A cysteine in a loop, flanked by a histidine and a serine, marked the site on our target, the beta subunit of an aromatic-ring-hydroxylating dioxygenase from Gammaproteobacteria.

The target sequence was: MNQAQAEAFLFREVRLLDQRKFRDWRQLLTDDAIYWVPNGDADGDPQLHCSIVYATPSMVEDRLDRAESPFYWVGDPPIRSVHTVSNVLLERADGDSADIACNRVIYLYRENDQRRDQVLEVLPAQCEYRLQRHGDQWRIAHKKVALLNSDGLVPLLPPII

We started from this 63-residue minibinder: MELLHEVDNFEFYLDGDYVVLFQKGYSKDKPLNKVTVKEFLKDPHALQLYFPNGYEKIKERFQ

Structure prediction before any mutation:
């Protein structure tokens, strides 16, 4: 994997998220993948501390099932997002694996009624990926999204960010 | 509400038939999530927070 391929992968990934194609995003995961959104110290041990998300592929599927359930009590309308991706660093690559770091700014918007102010939330993050080659495709073996405010108030998030 | 468990910045309360999740230092007017006790006992991730310890301790409160 080269720099241009790393950027193209990340741009494709966030386009899926912004289009709310979360089931298509799930198909990017390897069988043993981890999707991690830490709470507090981004270098902490997820086996010792809470995480906003710490999910295997099956837990991602459960997360999506809950989000789609007609019995899930939801106080808010669907969240729309725009991701920006910057500072893409291909830190290590070989024929079969790659480590990528990047920054994101995640813009979240809740479609709200006229009784509340519109809230546009801005979530800067440092992201780390491990990708693995699977035939002609690259898949996510590890995705870490370390929100800048990860030790603050946990916001309402889309199922996948 | 009865405190069931706390870990890191999170607190779990029993409120009627619900397990309710709060974040310490923020208002108790808006929980992060809540689920029925029945759902919580079926699914350790029903509150959609990953917490590595305490699920079995919470379950014991309902035996």
């Amino acid at each position: 994997m080269n720099q241009a391929q790393a950027e193209a992968f990340l741009f494709r990934e966030v386009r899926l998220l912004d289009q709310r194609k979360f089931r298509d995003w799930r198909q990017l995961l390897t069988d043993d993948a981890i999707y991690w959104v830490p709470n507090g110290d981004a270098d902490g041990d997820p086996q010792l501390h809470c995480s906003i998300v710490y999910a295997t592929p099956s837990m991602v599927e459960d997360r999506l099932d809950r989000a789609e359930s007609p019995f899930y009590w939801v106080g808010d309308p669907p969240i729309r997002s725009v991701h920006t991706v910057s500072n893409v660093l291909l830190e290590r690559a070989d024929g079969d694996s790659a480590d990528i770091a990047c920054n994101r700014v995640i813009y979240l918007y809740r479609e709200n009624d006229q009784r509340r102010d519109q809230v546009l939330e801005v979530l800067p993050a440092q992201c780390e990926y491990r990708l693995q080659r699977h035939g002609d495709q690259w898949r996510i073996a590890h995705k870490k999204v370390a929100l800048l405010n990860s030790d603050g108030l946990v916001p309402l998030l889309p199922p996948i960010i | 509400m009865e405190l069931l468990h706390e870990v890191d910045n999170f607190e779990f309360y029993l409120d009627g038939d619900y397990v309710v999740l709060f974040q310490k230092g923020y208002s108790k007017d808006k929980p992060l999530n809540k689920v029925t006790v029945k759902e919580f006992l079926k699914d350790p991730h029903a509150l959609q927070l990953y917490f590595p310890n305490g699920y079995e301790k919470i379950k014991e409160r309902f035996q």

Every structure and every conclusion about binding here came from computational prediction, with nothing measured.

That cysteine was the target's Cys50, and the binder's Val7, Asp8, Phe10 and Leu49 gathered around it. Each trial altered the best design so far, the incumbent, and was compared with it.

Trial 1, V7I+F10L, was predicted to diminish binding sharply. On the binder's first two strands, Val7 had rested against target Cys50, and Phe10 against Asn39, Cys50 and Val154. The variant had no reliable pose. Losing the flat ring may have mattered, but so may the larger isoleucine.

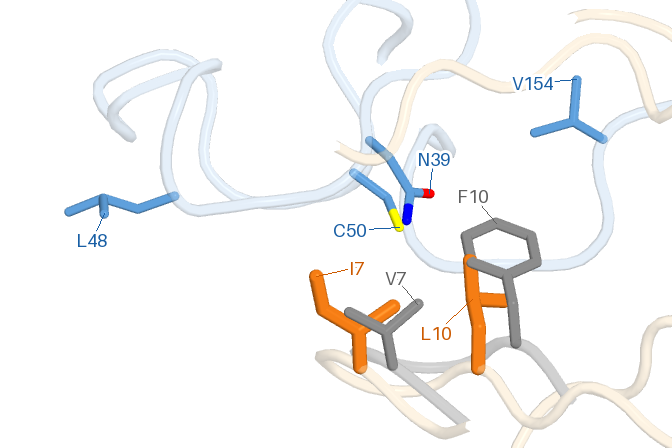
V7I+F10L near target Asn39, Cys50 and Val154, with old side chains gray, new ones orange and target residues blue. The close-ups each come from a single predicted structure, whose polar contacts are dashed; the text goes by what most predictions agree on, which may be fewer bonds.

In trial 2, Y50F came out behind in the prediction, with no dependable placement. The binder's loop residue Tyr50 had made a backbone-to-backbone hydrogen bond with target Ser51 and packed against Ser51 and Tyr54. Phenylalanine could in principle do both, so these contacts left the result unexplained.

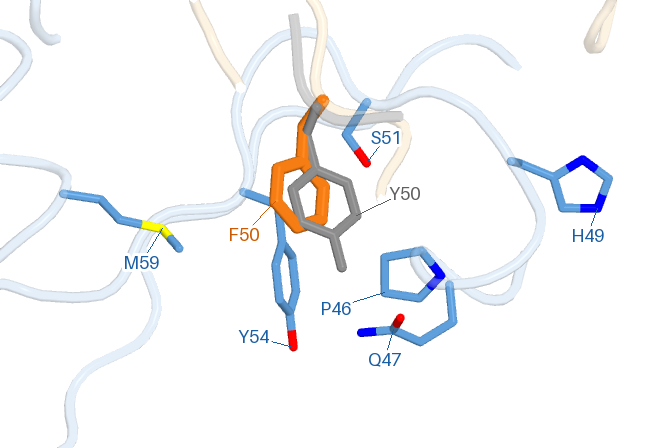
Y50F with target Ser51, Tyr54 and Met59.

L32D, trial 3, was a poorer predicted binder and could not be placed with confidence. Leu32, on the binder's fourth strand, had only grazed target Val154. A charge may have been unwelcome beside that nonpolar residue, or aspartate may have suited the strand badly.

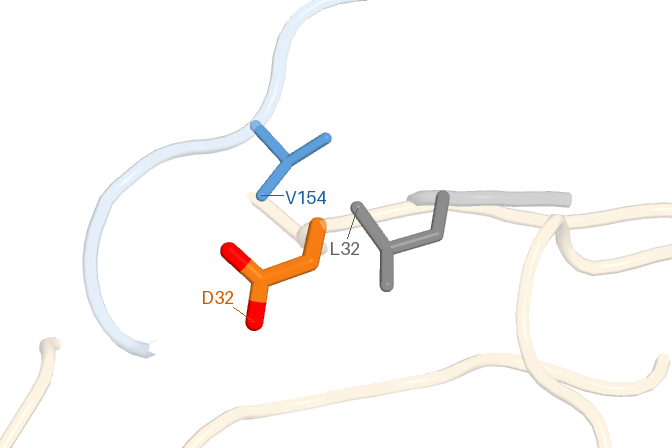
L32D beside target Val154.

Trial 4 combined V7E+F10Y+A46L and was predicted to destabilize the complex severely, leaving no credible pose. It put a charge where binder Val7 had met target Cys50, added a hydroxyl to binder Phe10, and enlarged binder Ala46, a loop residue that had brushed target Arg66. Their effects could not be separated.

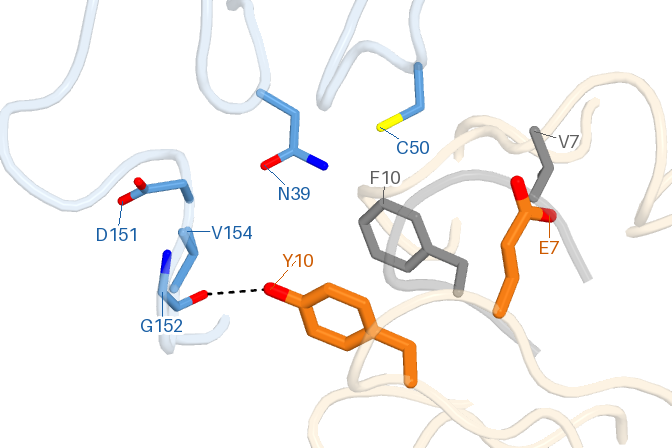
V7E and F10Y with target Asn39, Cys50 and Val154.

With N9L+H45E, trial 5 fell far behind in the prediction and gave no trustworthy pose. In the binder's loops, Asn9 had scarcely reached target Asp151, while His45 had leaned on target Met59. A carboxylate was plausibly a poor replacement for a ring against methionine.

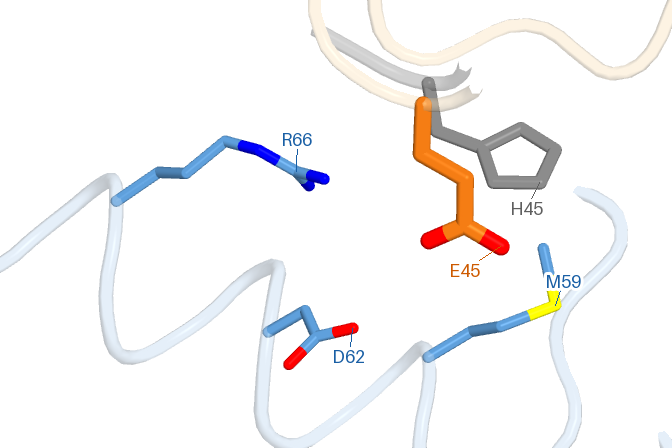
H45E, overlaid on the earlier pose, with target Met59, Asp62 and Arg66.

Trial 6, N9S+Y26P+D43N, was a much poorer predicted binder, its position unresolved. Binder Asn9 had been marginal, but Tyr26 had packed against target Leu153 and hydrogen-bonded to its backbone, and Asp43 had formed a salt bridge with target Arg66. Proline lacks a hydrogen-bond donor and asparagine lacks a charge, so either could have been costly.

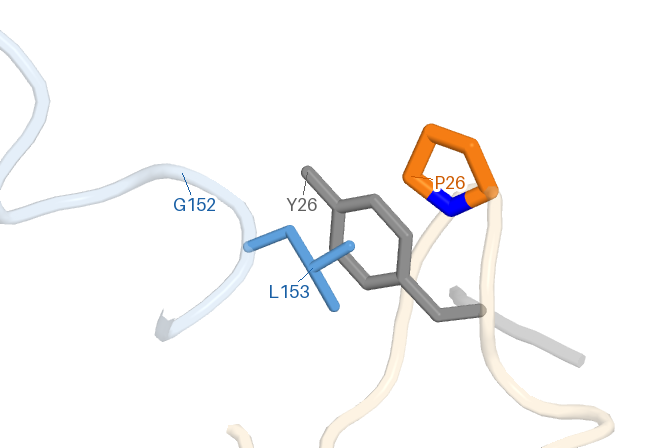
Y26P, overlaid on the earlier pose, with target Gly152 and Leu153.

D43V alone, in trial 7, was predicted to diminish binding greatly, and no convincing pose emerged. Valine could not replace the salt bridge from this binder loop to the target's helical Arg66, which suggested that the charge pair helped anchor the binder.

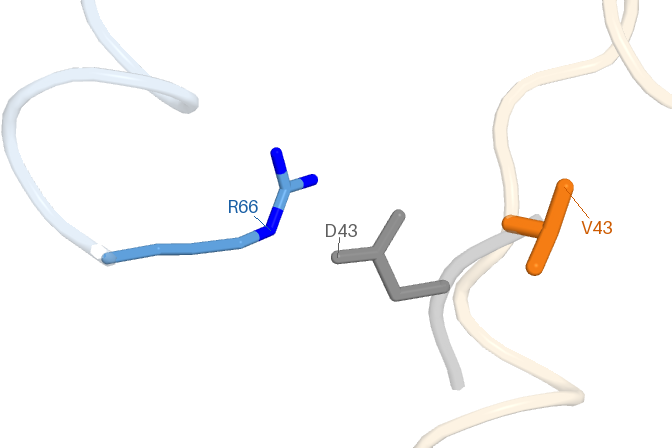
D43V, overlaid on the earlier pose, with target Arg66.

Trial 8, Q23R+K38E+F51M, was predicted to boost binding and became the incumbent. On the binder's third strand, Gln23 had hydrogen-bonded to the backbone of target Gly152 and Val154 and packed on Leu153; arginine bonded to the backbone of Asp151 instead. Binder Met51, a flexible loop residue, settled against target Cys50, which phenylalanine had hardly reached. Binder position 38, in a helix, had no steady contact before or after.

The pose also shifted. Binder Lys42 gained a backbone hydrogen bond to target Arg66 and binder His45 met target Val53, while binder Tyr26 lost its bond to target Leu153. No single change could claim the credit.

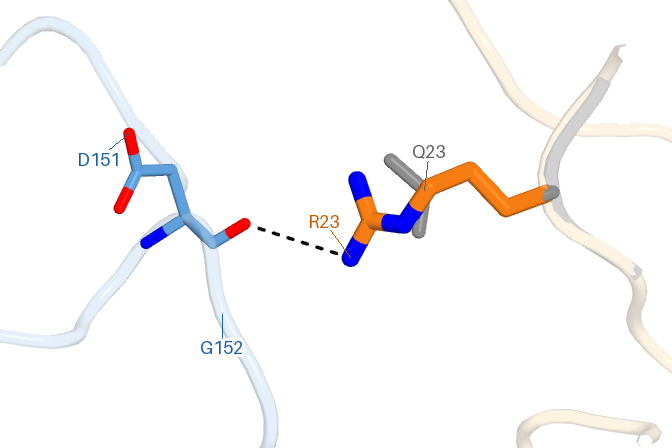
Q23R with target Asp151 and Gly152, the old binder overlaid on the new pose.

R23N+K42E+Q48V, trial 9, came out far behind in the prediction, without a secure pose. It shortened binder Arg23, which had reached target Asp151, and reversed the charge of binder Lys42 beside target Arg66. It also removed the amide of binder Gln48, a loop residue that had packed against target Ile52 and Leu157 and bonded to the backbone of Pro155 and Leu157. Any of these might have contributed.

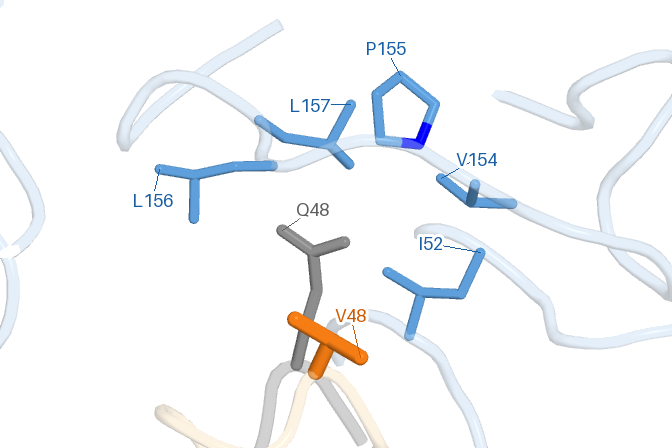
Q48V, overlaid on the earlier pose, with target Ile52, Pro155 and Leu157.

Trial 10, D8L, was predicted to destabilize the complex badly and could not be reliably placed. From a binder loop, Asp8 had hydrogen-bonded to target His49 and the backbone of Cys50. Leucine's side chain can make neither bond, the likely cause.

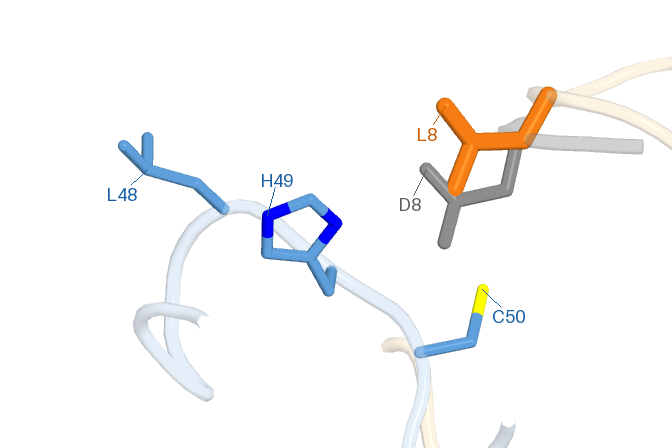
D8L with target His49 and Cys50.

In trial 11, D8N+E56K gave a far poorer predicted binder, again with no firm pose. Binder Glu56, in the second helix, had made no lasting target contact. Asparagine kept the size of binder Asp8, hinting that target His49 and Cys50 preferred a carboxylate, although the second change blurred that inference.

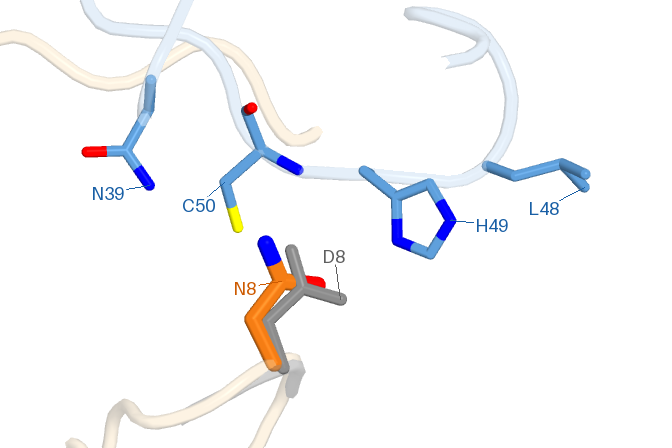
D8N, overlaid on the earlier pose, with target Asn39, His49 and Cys50.

D8H+D43E was predicted to diminish binding steeply in trial 12, and the pose was uncertain. A ring replaced the binder's carboxylate at target His49, while the acid facing target Arg66 grew by one carbon. The result fitted a need for aspartate at binder position 8, but could not establish whether glutamate was tolerated at 43.

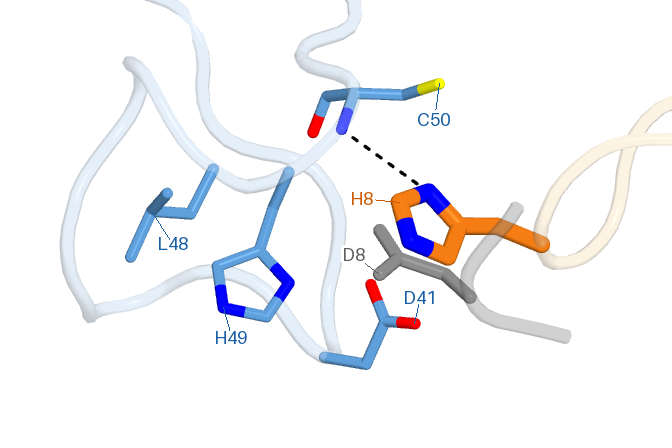
D8H with target Asp41, His49 and Cys50.

Trial 13, L3K, came out ahead in the prediction and joined the incumbent. Neither leucine nor lysine at this spot on the binder's first strand touched the target consistently, so contacts did not explain the gain. Perhaps lysine better suited the binder's own surface.

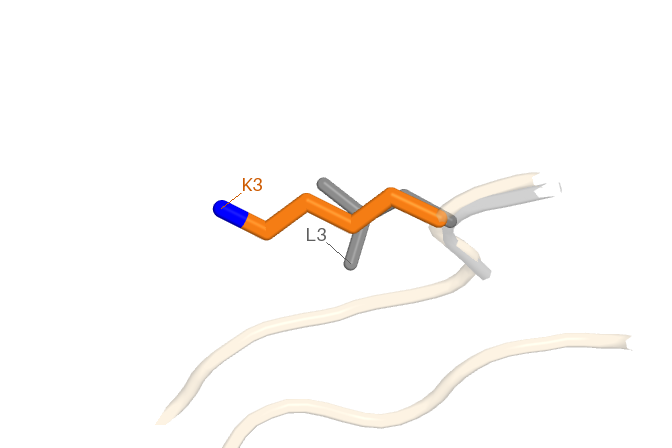
L3K, with no target residue close enough to draw.

M51I, in trial 14, was predicted to destabilize the complex. Binder Met51 by then only grazed target Cys50, as did isoleucine. Nearby, binder Leu49 lost its packing on target Asn39, although binder Tyr50 and Pro52 gained contacts with target Ser51 and Cys50, respectively. The branched side chain may have reshaped the loop.

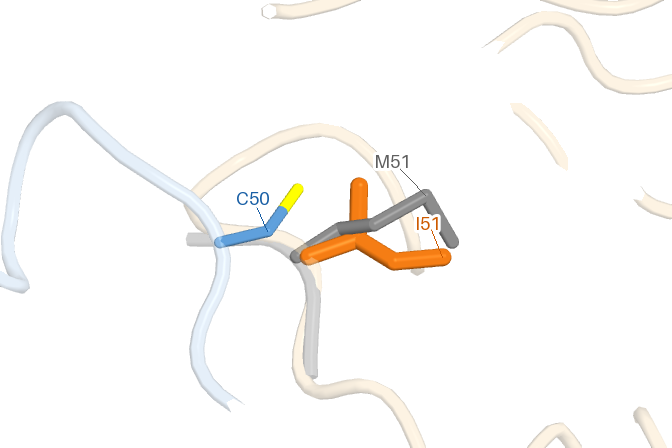
M51I beside target Cys50.

Trial 15, F10H+Q48S, was a much poorer predicted binder. Histidine at binder position 10 kept the contact with target Cys50 but traded packing on Asn39 for a hydrogen bond to it. Serine at binder position 48 lost glutamine's bonds to the backbone of target Pro155 and Leu157 and merely brushed Ile52. Both side chains were smaller, perhaps leaving the interface underfilled.

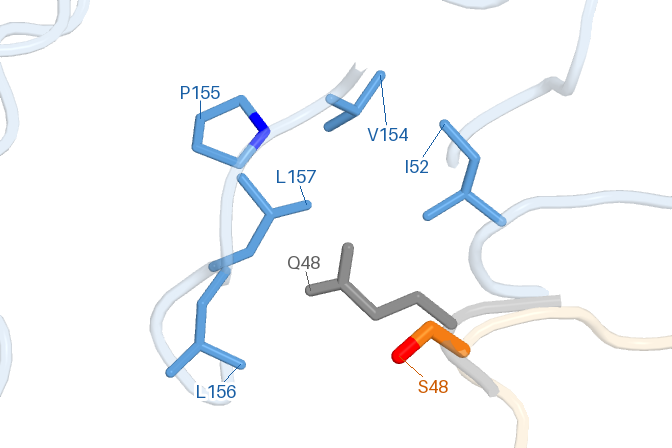
Q48S with target Ile52, Pro155 and Leu157.

F10Y+Q48R, trial 16, was predicted to stabilize the complex, and both changes were carried forward. Binder Tyr10 retained packing on target Asn39 and Cys50 and added a hydrogen bond to Asn39. Binder Arg48 gave up glutamine's bonds and only skimmed target Ser51, Ile52 and Leu156, so those bonds appeared dispensable. Elsewhere, binder Met51 regained packing on target Cys50, binder Val7 lost it, and binder Asn53 formed a backbone-to-backbone bond with target Gln47.

Tyrosine's ring and hydroxyl offered an appealing explanation, though the change was never isolated. Its presence here suggested that trial 4 had suffered from the accompanying changes or the earlier background.

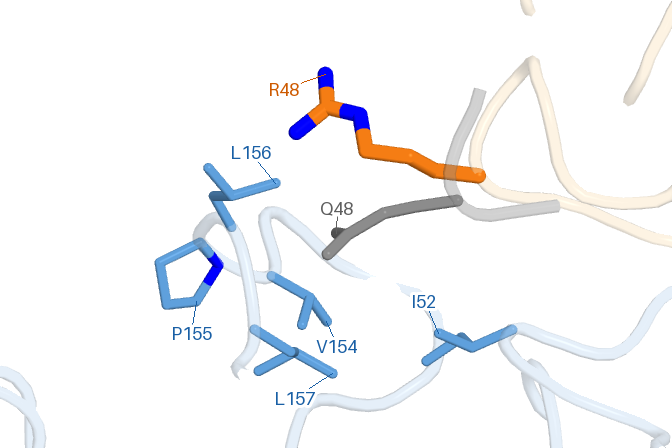
Q48R with target Ile52, Leu156 and Leu157.

In trial 17, P44W+H45L+M51F finished far behind in the prediction, with no believable pose. Binder Pro44 had just touched target Met59, and binder His45 had packed on target Val53 and bonded to the backbone of Tyr54. Leucine removed that polar side chain, while tryptophan and the phenylalanine replacing binder Met51 at target Cys50 may have crowded the loop.

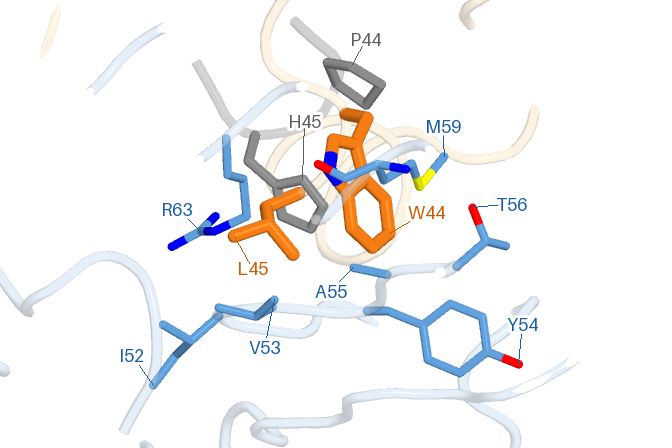
P44W and H45L, overlaid on the earlier pose, with target Val53, Tyr54 and Met59.

D43H was predicted to diminish binding in trial 18. The binder's histidine hydrogen-bonded to target Asp62 and packed against Asp62 and Arg66, while binder Glu39 took over the salt bridge to Arg66. However, binder Lys42 and Asn53 lost their bonds to target Arg66 and Gln47. The new contacts apparently did not compensate.

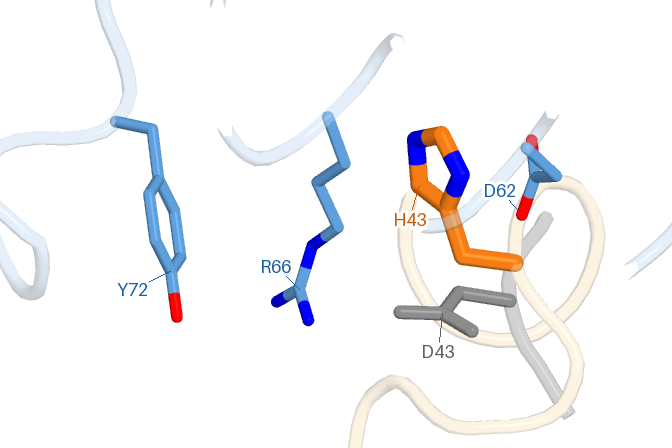
D43H with target Asp62, Arg66 and Tyr72.

Trial 19, L49V+Y50H+P52V, was predicted to destabilize the complex heavily and yielded no reliable pose. Binder Leu49 had covered target Asn39 and Cys50, binder Tyr50 had packed on target Tyr54 and Met59, and binder Pro52 on target Pro46, Gln47 and Tyr54. Shrinking two side chains and removing proline's rigidity probably loosened this stretch.

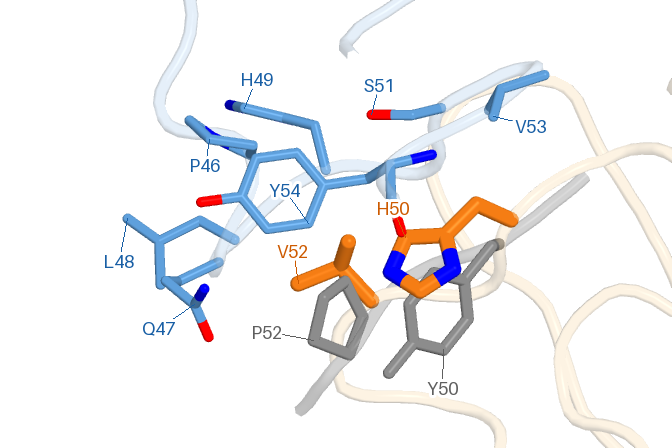
Y50H and P52V with target Pro46, Gln47, Ser51 and Tyr54.

The best design overall was therefore that of trial 16, carrying L3K+F10Y+Q23R+K38E+Q48R+F51M. It was a far better predicted binder than the start, with a confidently modelled interface.

Its sequence was: MEKLHEVDNYEFYLDGDYVVLFRKGYSKDKPLNKVTVEEFLKDPHALRLYMPNGYEKIKERFQ

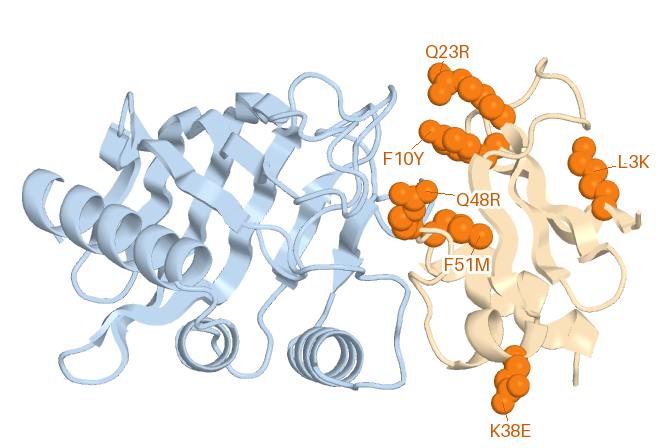
The final complex, with the target pale blue, the binder pale orange and side chains differing from the start as orange spheres.

So what did this target want? The predictions favored two aspartates on the binder: Asp8, bonding to target His49 and Cys50, and Asp43, paired with target Arg66. Around target Asn39 and Cys50, they favored the binder's aromatic Tyr10, nonpolar Leu49 and flexible Met51. Along target Ser51 to Tyr54, they favored binder His45, Tyr50 and Pro52, combining rings for packing with hydrogen bonds to the backbone. Binder Arg23 reached the backbone of target Asp151, though its support, like that for several of these residues, came only from combined changes.

The predictions argued against replacing either aspartate, removing the hydroxyl of binder Tyr50, putting isoleucine at binder position 51, or placing an acid at binder position 32.